Substitutions in a minibinder against a Photobacterium Lcl domain protein

Our target is the Lcl C-terminal domain-containing protein from Photobacterium.

Target sequence: MNKILTAALLVVSACSSHVQAGTEAQICIQAPRTAPDGRFEVSKNGTVKDLKTDLTWMRCLVGMKWDGTSCINDPLLQTWQPALQTVKNINTNTKHYLYQFGGVTEWRLPNIKELQSIHESSCYQPAINEYAFPNIGKDIYSNASTVWSSTPAHWSKDLFVFGIGDGSVGRRDGSSAWAEYSMLLVANQ

Starting minibinder: SLIEVIKEFFKKYGPFFIIYLKQLYNYYTGDGYDPEILKEKIKRYIELLEIMAKEFIKEVKKVL

Folding the sequences together gives this model.
Amino acid sequence: MNKILTAALLVVSACSSHVQAGTEAQICIQAPRTAPDGRFEVSKNGTVKDLKTDLTWMRCLVGMKWDGTSCINDPLLQTWQPALQTVKNINTNTKHYLYQFGGVTEWRLPNIKELQSIHESSCYQPAINEYAFPNIGKDIYSNASTVWSSTPAHWSKDLFVFGIGDGSVGRRDGSSAWAEYSMLLVANQ
Amino acid sequence: SLIEVIKEFFKKYGPFFIIYLKQLYNYYTGDGYDPEILKEKIKRYIELLEIMAKEFIKEVKKVL
Repeated sequence: MNKILTAALLVVSACSSHVQAGTEAQICIQAPRTAPDGRFEVSKNGTVKDLKTDLTWMRCLVGMKWDGTSCINDPLLQTWQPALQTVKNINTNTKHYLYQFGGVTEWRLPNIKELQSIHESSCYQPAINEYAFPNIGKDIYSNASTVWSSTPAHWSKDLFVFGIGDGSVGRRDGSSAWAEYSMLLVANQ
Repeated sequence: SLIEVIKEFFKKYGPFFIIYLKQLYNYYTGDGYDPEILKEKIKRYIELLEIMAKEFIKEVKKVL
């Protein structure tokens, strides 16, 4: 019995390891888009300009790699203070892989309004434009599909966060050792 | 069949209902950070619900 149970558990574990996050299609309502393809001026350098807001975004989450067409590897999940240090390191450390990424000299965390501006409200998985932001936000249940904003939630230690997977807005404790989320960076130009 | 139409509809669109309930809860409790943005999202979600309802009726009519 123990050997049969052990073999069954190993088989279930192996089958579970074959499930790939991020392979499911985006789910959309047939409705006018709030973040249509034509709004975004994509670049092969891994940045995208949002023509509605004039903001420039990284197309990948921090920790991922732009491969010339898409985002690969896993995002870096960090608590709030480490996330701030990572953004500072990106802008100041000439050895950081994102240093002056796409020719941009000042990357920052977006505020919550900027994050909400890229929400495609007719879709989820992800709830953002896939032409502009390929292969991110596909696992809507992962912390990797939640990104930090720079906006404090009124007189508290909380920061607003945005679900790039489902378009939700939440609040997360910026002093928590367990609140680790992704970073999607933006620049004014 | 009708049952299959219902199953496929809620499998595809079920998560949108959860997202809409979250927005209503945030509006009611004042937990949204900007009530004007929240009002715009609620208005948009009502529009999307109407589109989904029209799609559902259309698919039901095909099997009746």

Every structure and binding effect we discuss is a computational prediction, and none has been measured.

Mutant 1. We begin with R44P, in the binder's second helix, where Arg44 hydrogen-bonds to the target's Ser121 and Pro32 backbone. Benchmarked against the starting design, this mutant ranks far lower for predicted binding. It cannot be placed reliably on the target. Proline lacks arginine's hydrogen-bond donors and probably also distorts the helix. The starting design remains the current lead.

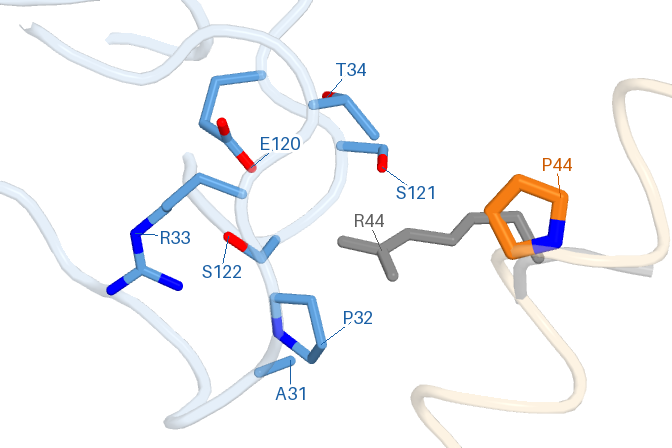
R44P is overlaid on the earlier pose, with the old side chain gray, the new one orange, and target residues including Pro32 and Ser121 blue. Throughout, dashed lines are the polar contacts of just the one model drawn; the discussion ignores those that don't recur across predictions.

Mutant 2. Next comes P15M/K41D. Pro15, in the binder's first helix, rests against target Tyr124, while Lys41, in the second, contacts the target's Gln116 and hydrogen-bonds to its His119. Predicted binding is improved, and this becomes the current lead. Met15 reaches target Tyr124 and Tyr141, whereas Asp41 only grazes Gln116. Binder Phe16 adds contacts with target Ile27 and Cys28, although binder Lys12 loses its backbone hydrogen bond to Tyr124. A flexible, hydrophobic methionine plausibly suits this aromatic patch, but we cannot credit either substitution alone.

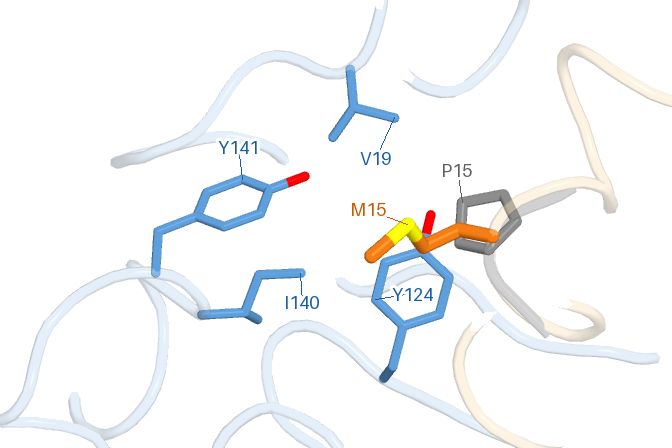
P15M is shown in the mutant's pose beside target Tyr124, Ile140 and Tyr141.

Mutant 3. Y33F/R44K alters the second helix. In the current lead, Tyr33 hydrogen-bonds to target Gln116 and lies against Phe160 and Val169, while Arg44 bonds to target Pro32 and Ser121 and forms a salt bridge with Glu120. With these substitutions, the complex is expected to form less readily. The binder shifts, Phe33 has no lasting contact, and Lys44 merely leans on Ser121. Binder Ile51 and Met52 also leave target Ile29. Lost polar bonds at either position may be responsible, and the lead is unchanged.

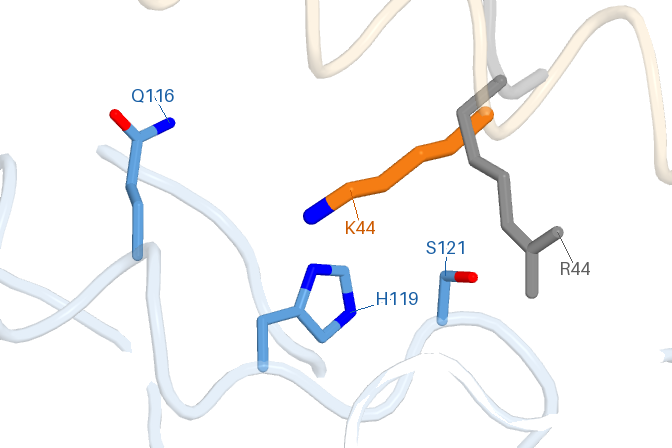
R44K is shown in the mutant's pose with target Gln116, His119 and Ser121.

Mutant 4. Now consider F10S/E47I. Phe10, in the first helix, has no consistent target partner, and Glu47, in the second, just brushes target Pro32. The predicted outcome is a loss of affinity, so the pair is dropped. Neither new residue holds a contact. Elsewhere some contacts appear, but binder Asp34 loses its salt bridge to target Lys113, and binder Tyr33 its hydrogen bond to target Gln116. The cost may be indirect, since the substituted positions' contacts do not explain it.

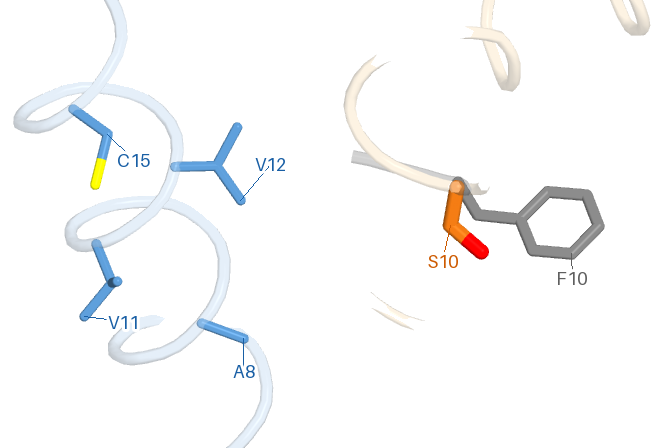
F10S appears with target Ala8, Val11, Val12 and Cys15.

Mutant 5. E55D shortens an acidic side chain in the second helix that has no regular contact with the target. Against the current lead, it ranks about equally for predicted binding and is not kept. Asp55 is likewise unengaged, which probably explains the tolerance. The hydrogen bond from binder Tyr33 to target Gln116 disappears here too, suggesting that this bond alone is dispensable.

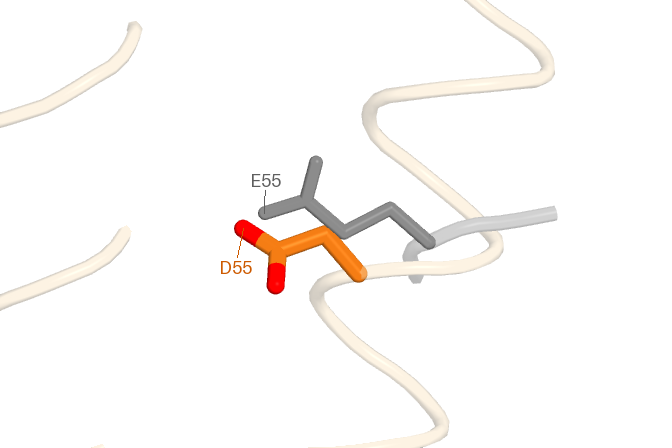
E55D is shown with no target residue near enough to draw.

Mutant 6. F16L/I18L takes us back to the first helix. Phe16 spreads across target Ile27, Cys28, Ile29, Ser122, Cys123 and Tyr124, while Ile18 has no stable partner. Modelled binding is improved, and both substitutions join the lead. Leu16 covers a smaller patch, Cys28 and Tyr124, and binder Tyr20 gains a hydrogen bond to the target's Ser121 backbone. Among the losses is the salt bridge from binder Lys22 to target Asp166. A smaller hydrophobic residue might let the helix settle better, though the two substitutions are not separated.

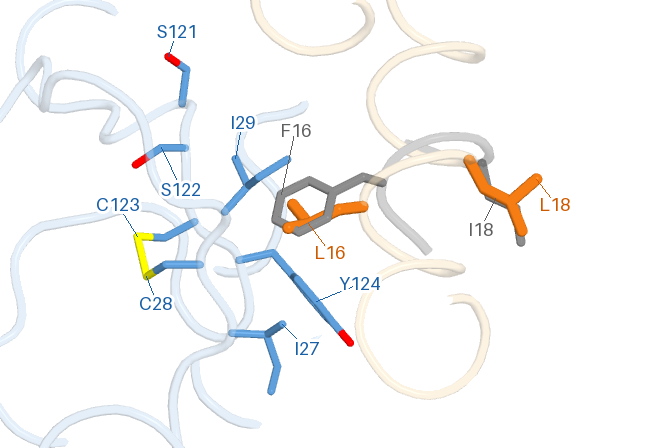
F16L/I18L appears with target residues including Cys28, Ser121 and Tyr124.

Mutant 7. G32A adds a methyl group at the start of the second helix, where Gly32 lightly touches target Phe160 and Arg171. The complex is predicted to form about as readily, and glycine stays. Ala32 skims Arg171, and Asp31 in the binder's loop loses its salt bridge to that residue. There seems to be room for alanine, but little for it to grip.

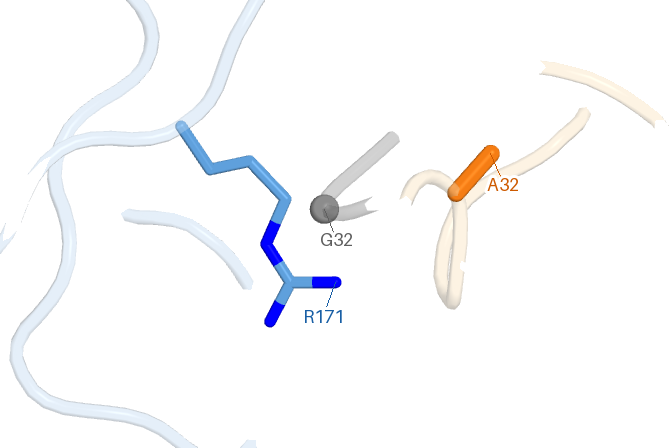
G32A is shown in the mutant's pose near target Arg171.

Mutant 8. Y13W enlarges an aromatic residue in the first helix that sits against target Ile29. Here the prediction is a loss of affinity, so tyrosine stays. Trp13 touches target Cys28 as well as Ile29, but farther away binder Tyr33 leaves target Phe160 and binder Ile37 leaves target Lys113. The larger ring may gain local contact at the expense of the overall fit.

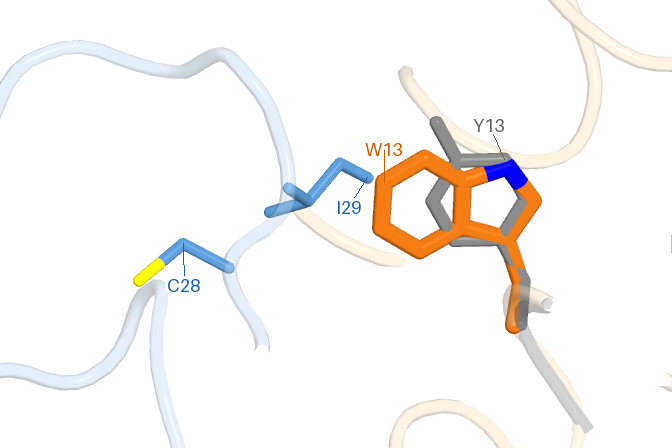
Y13W is shown in the mutant's pose beside target Cys28 and Ile29.

Mutant 9. R44N revisits the arginine that hydrogen-bonds to the target's Ser121 and Pro32 backbone. Compared with the current lead, this mutant ranks lower for computed binding and is set aside. Asn44 keeps the bond to Ser121 but loses the one to Pro32. In this setting, the shorter, neutral side chain probably cannot span both partners.

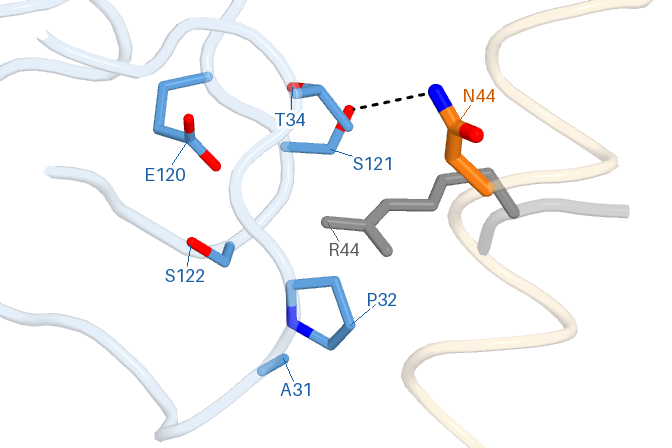
R44N appears with target residues including Pro32, Thr34 and Ser121.

Mutant 10. D41T/I51Q changes two sites along the second helix. Asp41 now hydrogen-bonds to target Gln116, and Ile51 nestles against target Ile29 and Ala31. Predicted binding is severely impaired, and the lead stands. The binder moves, Thr41 has no persistent contact, and Gln51 retains only Ala31. Losing a hydrogen bond and putting a polar amide on a hydrophobic patch could both contribute.

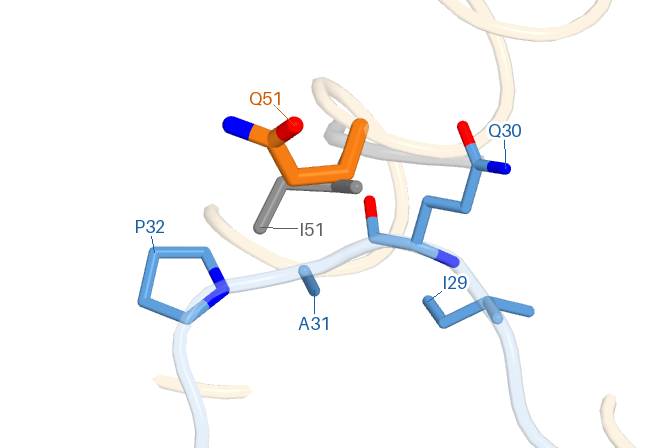
I51Q is shown in the mutant's pose with target Ile29, Gln30, Ala31 and Pro32.

Mutant 11. I37G/L48F removes one side chain from the second helix and enlarges another. Ile37 contacts target Lys113, and Leu48 lies over target Ser121 and Ser122. The complex is expected to form far less readily, so neither is kept. No trustworthy arrangement emerges from which to read contacts. Glycine may loosen the helix, phenylalanine may crowd the serines, or both.

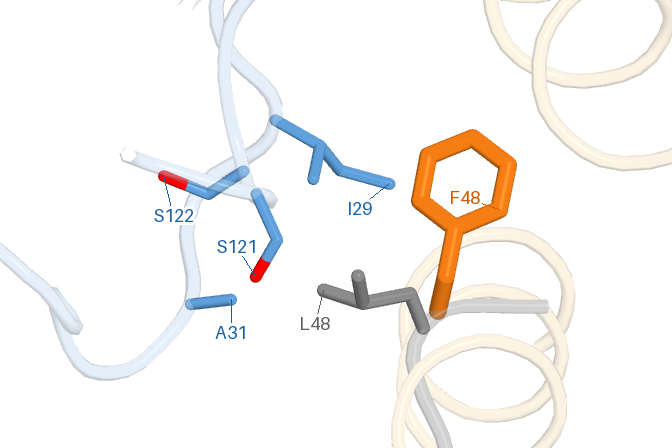
L48F is overlaid on the earlier pose near target Ile29, Ala31, Ser121 and Ser122.

Mutant 12. P35K replaces a proline early in the second helix that makes no sustained target contact. The predicted outcome is a gain of affinity, making this the current lead. Lys35 does not engage the target either, but its neighbours rearrange. Binder Asp34 forms a salt bridge with target Arg171, and binder Ile37 trades target Lys113 for Ile112 and a backbone hydrogen bond to Gln116. Removing proline's constraint may let this part of the helix sit more favorably.

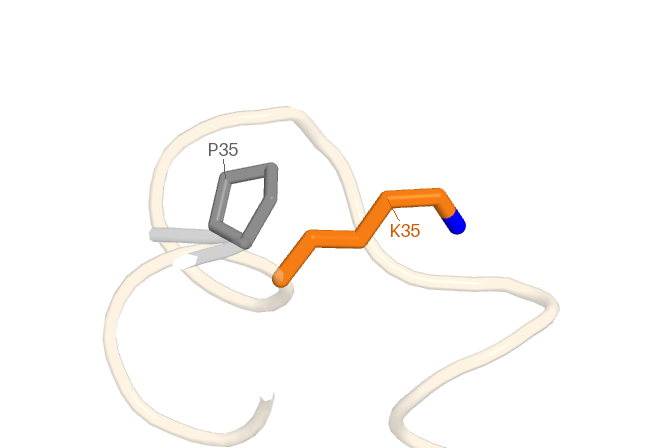
P35K is shown with no target residue within drawing distance.

Mutant 13. L16T puts a small polar residue in the first helix, where Leu16 now meets target Ile27, Cys28, Cys123 and Tyr124. Benchmarked against the current lead, it ranks lower for predicted binding, and leucine stays. Thr16 only brushes target Ile27, Ile29 and Tyr124, and binder Gln23 loses its hydrogen bond to the target's Gly167 backbone. Threonine is probably too short and polar to fill this hydrophobic site.

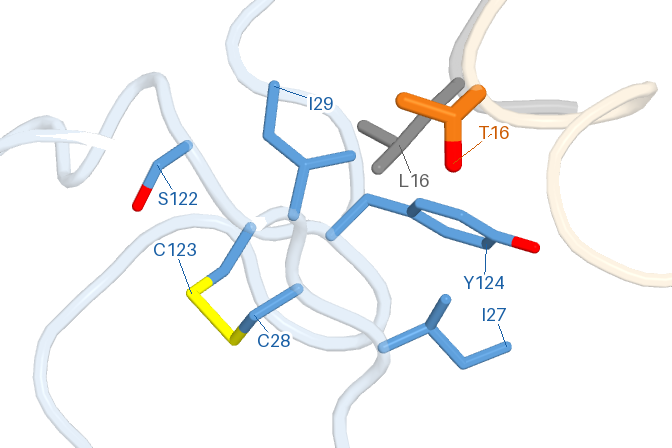
L16T appears with target residues including Ile27, Cys28, Cys123 and Tyr124.

Mutant 14. L16F/K22R restores phenylalanine at that same hydrophobic site and replaces Lys22, a first-helix residue now without a regular partner. Computed binding is impaired, and the lead is retained. Phe16 contacts only target Tyr124, while binder Arg22 comes close to the positively charged target Arg172. Charge repulsion and a poorer fit for the ring are both plausible, and we cannot tell them apart.

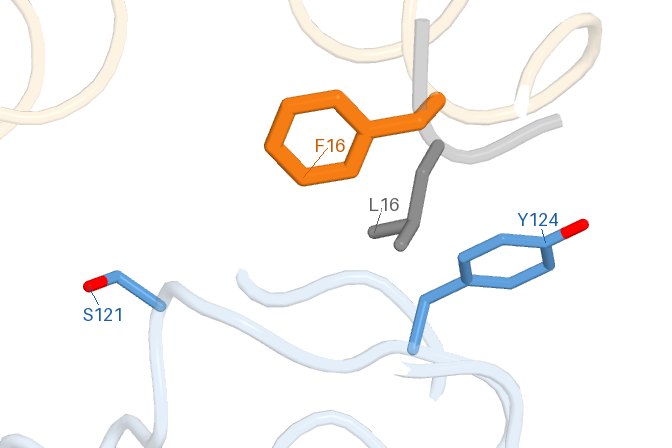
L16F is shown in the mutant's pose with target Ser121 and Tyr124.

Mutant 15. Y33E swaps a ring for an acid early in the second helix, where Tyr33 now rests on target His154 and Phe160. The complex is expected to form about as readily, so tyrosine stays. Glu33 keeps both partners, adds target Ala153 and hydrogen-bonds to the His154 backbone. That bond may make up for the missing aromatic surface.

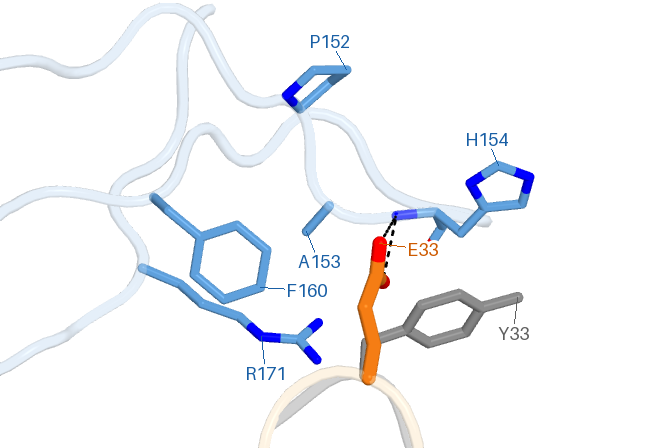
Y33E appears with target residues including Ala153, His154 and Phe160.

Mutant 16. R44N/L48N puts two amides on the second helix. Arg44 now lies against target Thr34, and Leu48 against target Ser121 and Ser122. The prediction is essentially no change in affinity, and the pair is not adopted. Asn44 touches Ser121, while Asn48 contacts target Ile29 and hydrogen-bonds to the Ser121 backbone. Binder Asp41 switches its hydrogen bond from target Gln116 to His119. Why is R44N tolerated this time? Asn48 may compensate, or arginine may matter less now that its earlier hydrogen bonds are gone.

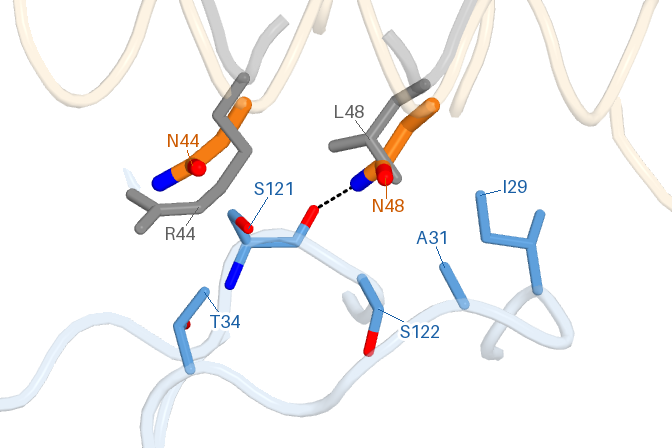
R44N/L48N is shown in the mutant's pose with target residues including Ile29, Thr34 and Ser121.

The best design overall is mutant 12, carrying P15M/F16L/I18L/P35K/K41D. It ranks far above the start for predicted binding, and its interface is modelled with confidence.

Final sequence: SLIEVIKEFFKKYGMLFLIYLKQLYNYYTGDGYDKEILKEDIKRYIELLEIMAKEFIKEVKKVL

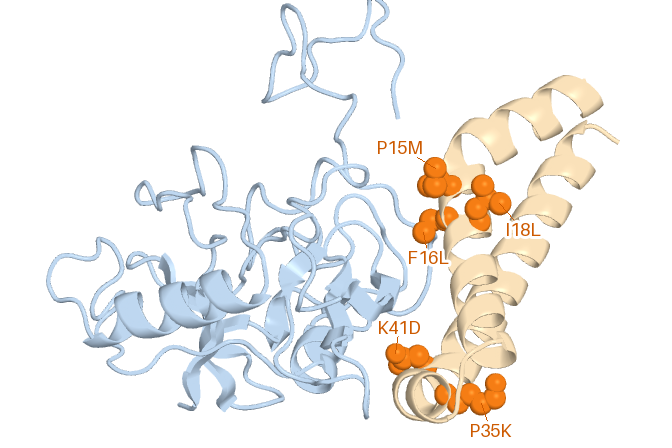
The whole final complex shows the target in pale blue and the binder in pale orange, with side chains that differ from the start as orange spheres.

So what does this target want? On the binder's first helix, the predictions favor hydrophobic side chains of the right size: Tyr13 against target Ile29, Met15 against target Tyr124 and Ile140, and Leu16 among target Ile27, Cys28, Cys123 and Tyr124. Binder Tyr20 and Gln23 add hydrogen bonds to the target backbone at Ser121 and Gly167.

Around the binder's turn, the favored model pairs the acidic Asp31 and Asp34 with target Arg171 and has lysine in place of proline at 35. Position 33 accepts tyrosine or glutamate against target His154 and Phe160. Farther along, hydrophobic Ile37 meets target Ile112 and Phe160, Asp41 hydrogen-bonds to target Gln116, and Ile51 covers target Ala31. Binder positions 44 and 48 can hold arginine and leucine, or a pair of asparagines.

The predictions argue against proline at binder position 44, threonine at 16 and tryptophan at 13, and against asparagine alone at 44 while arginine bridges target Pro32 and Ser121. They strongly disfavor I37G/L48F and D41T/I51Q, and suggest caution with positive charge near target Arg172, though these lessons come from paired substitutions. Positions with little target contact deserve care too, since changes there move predicted binding in both directions.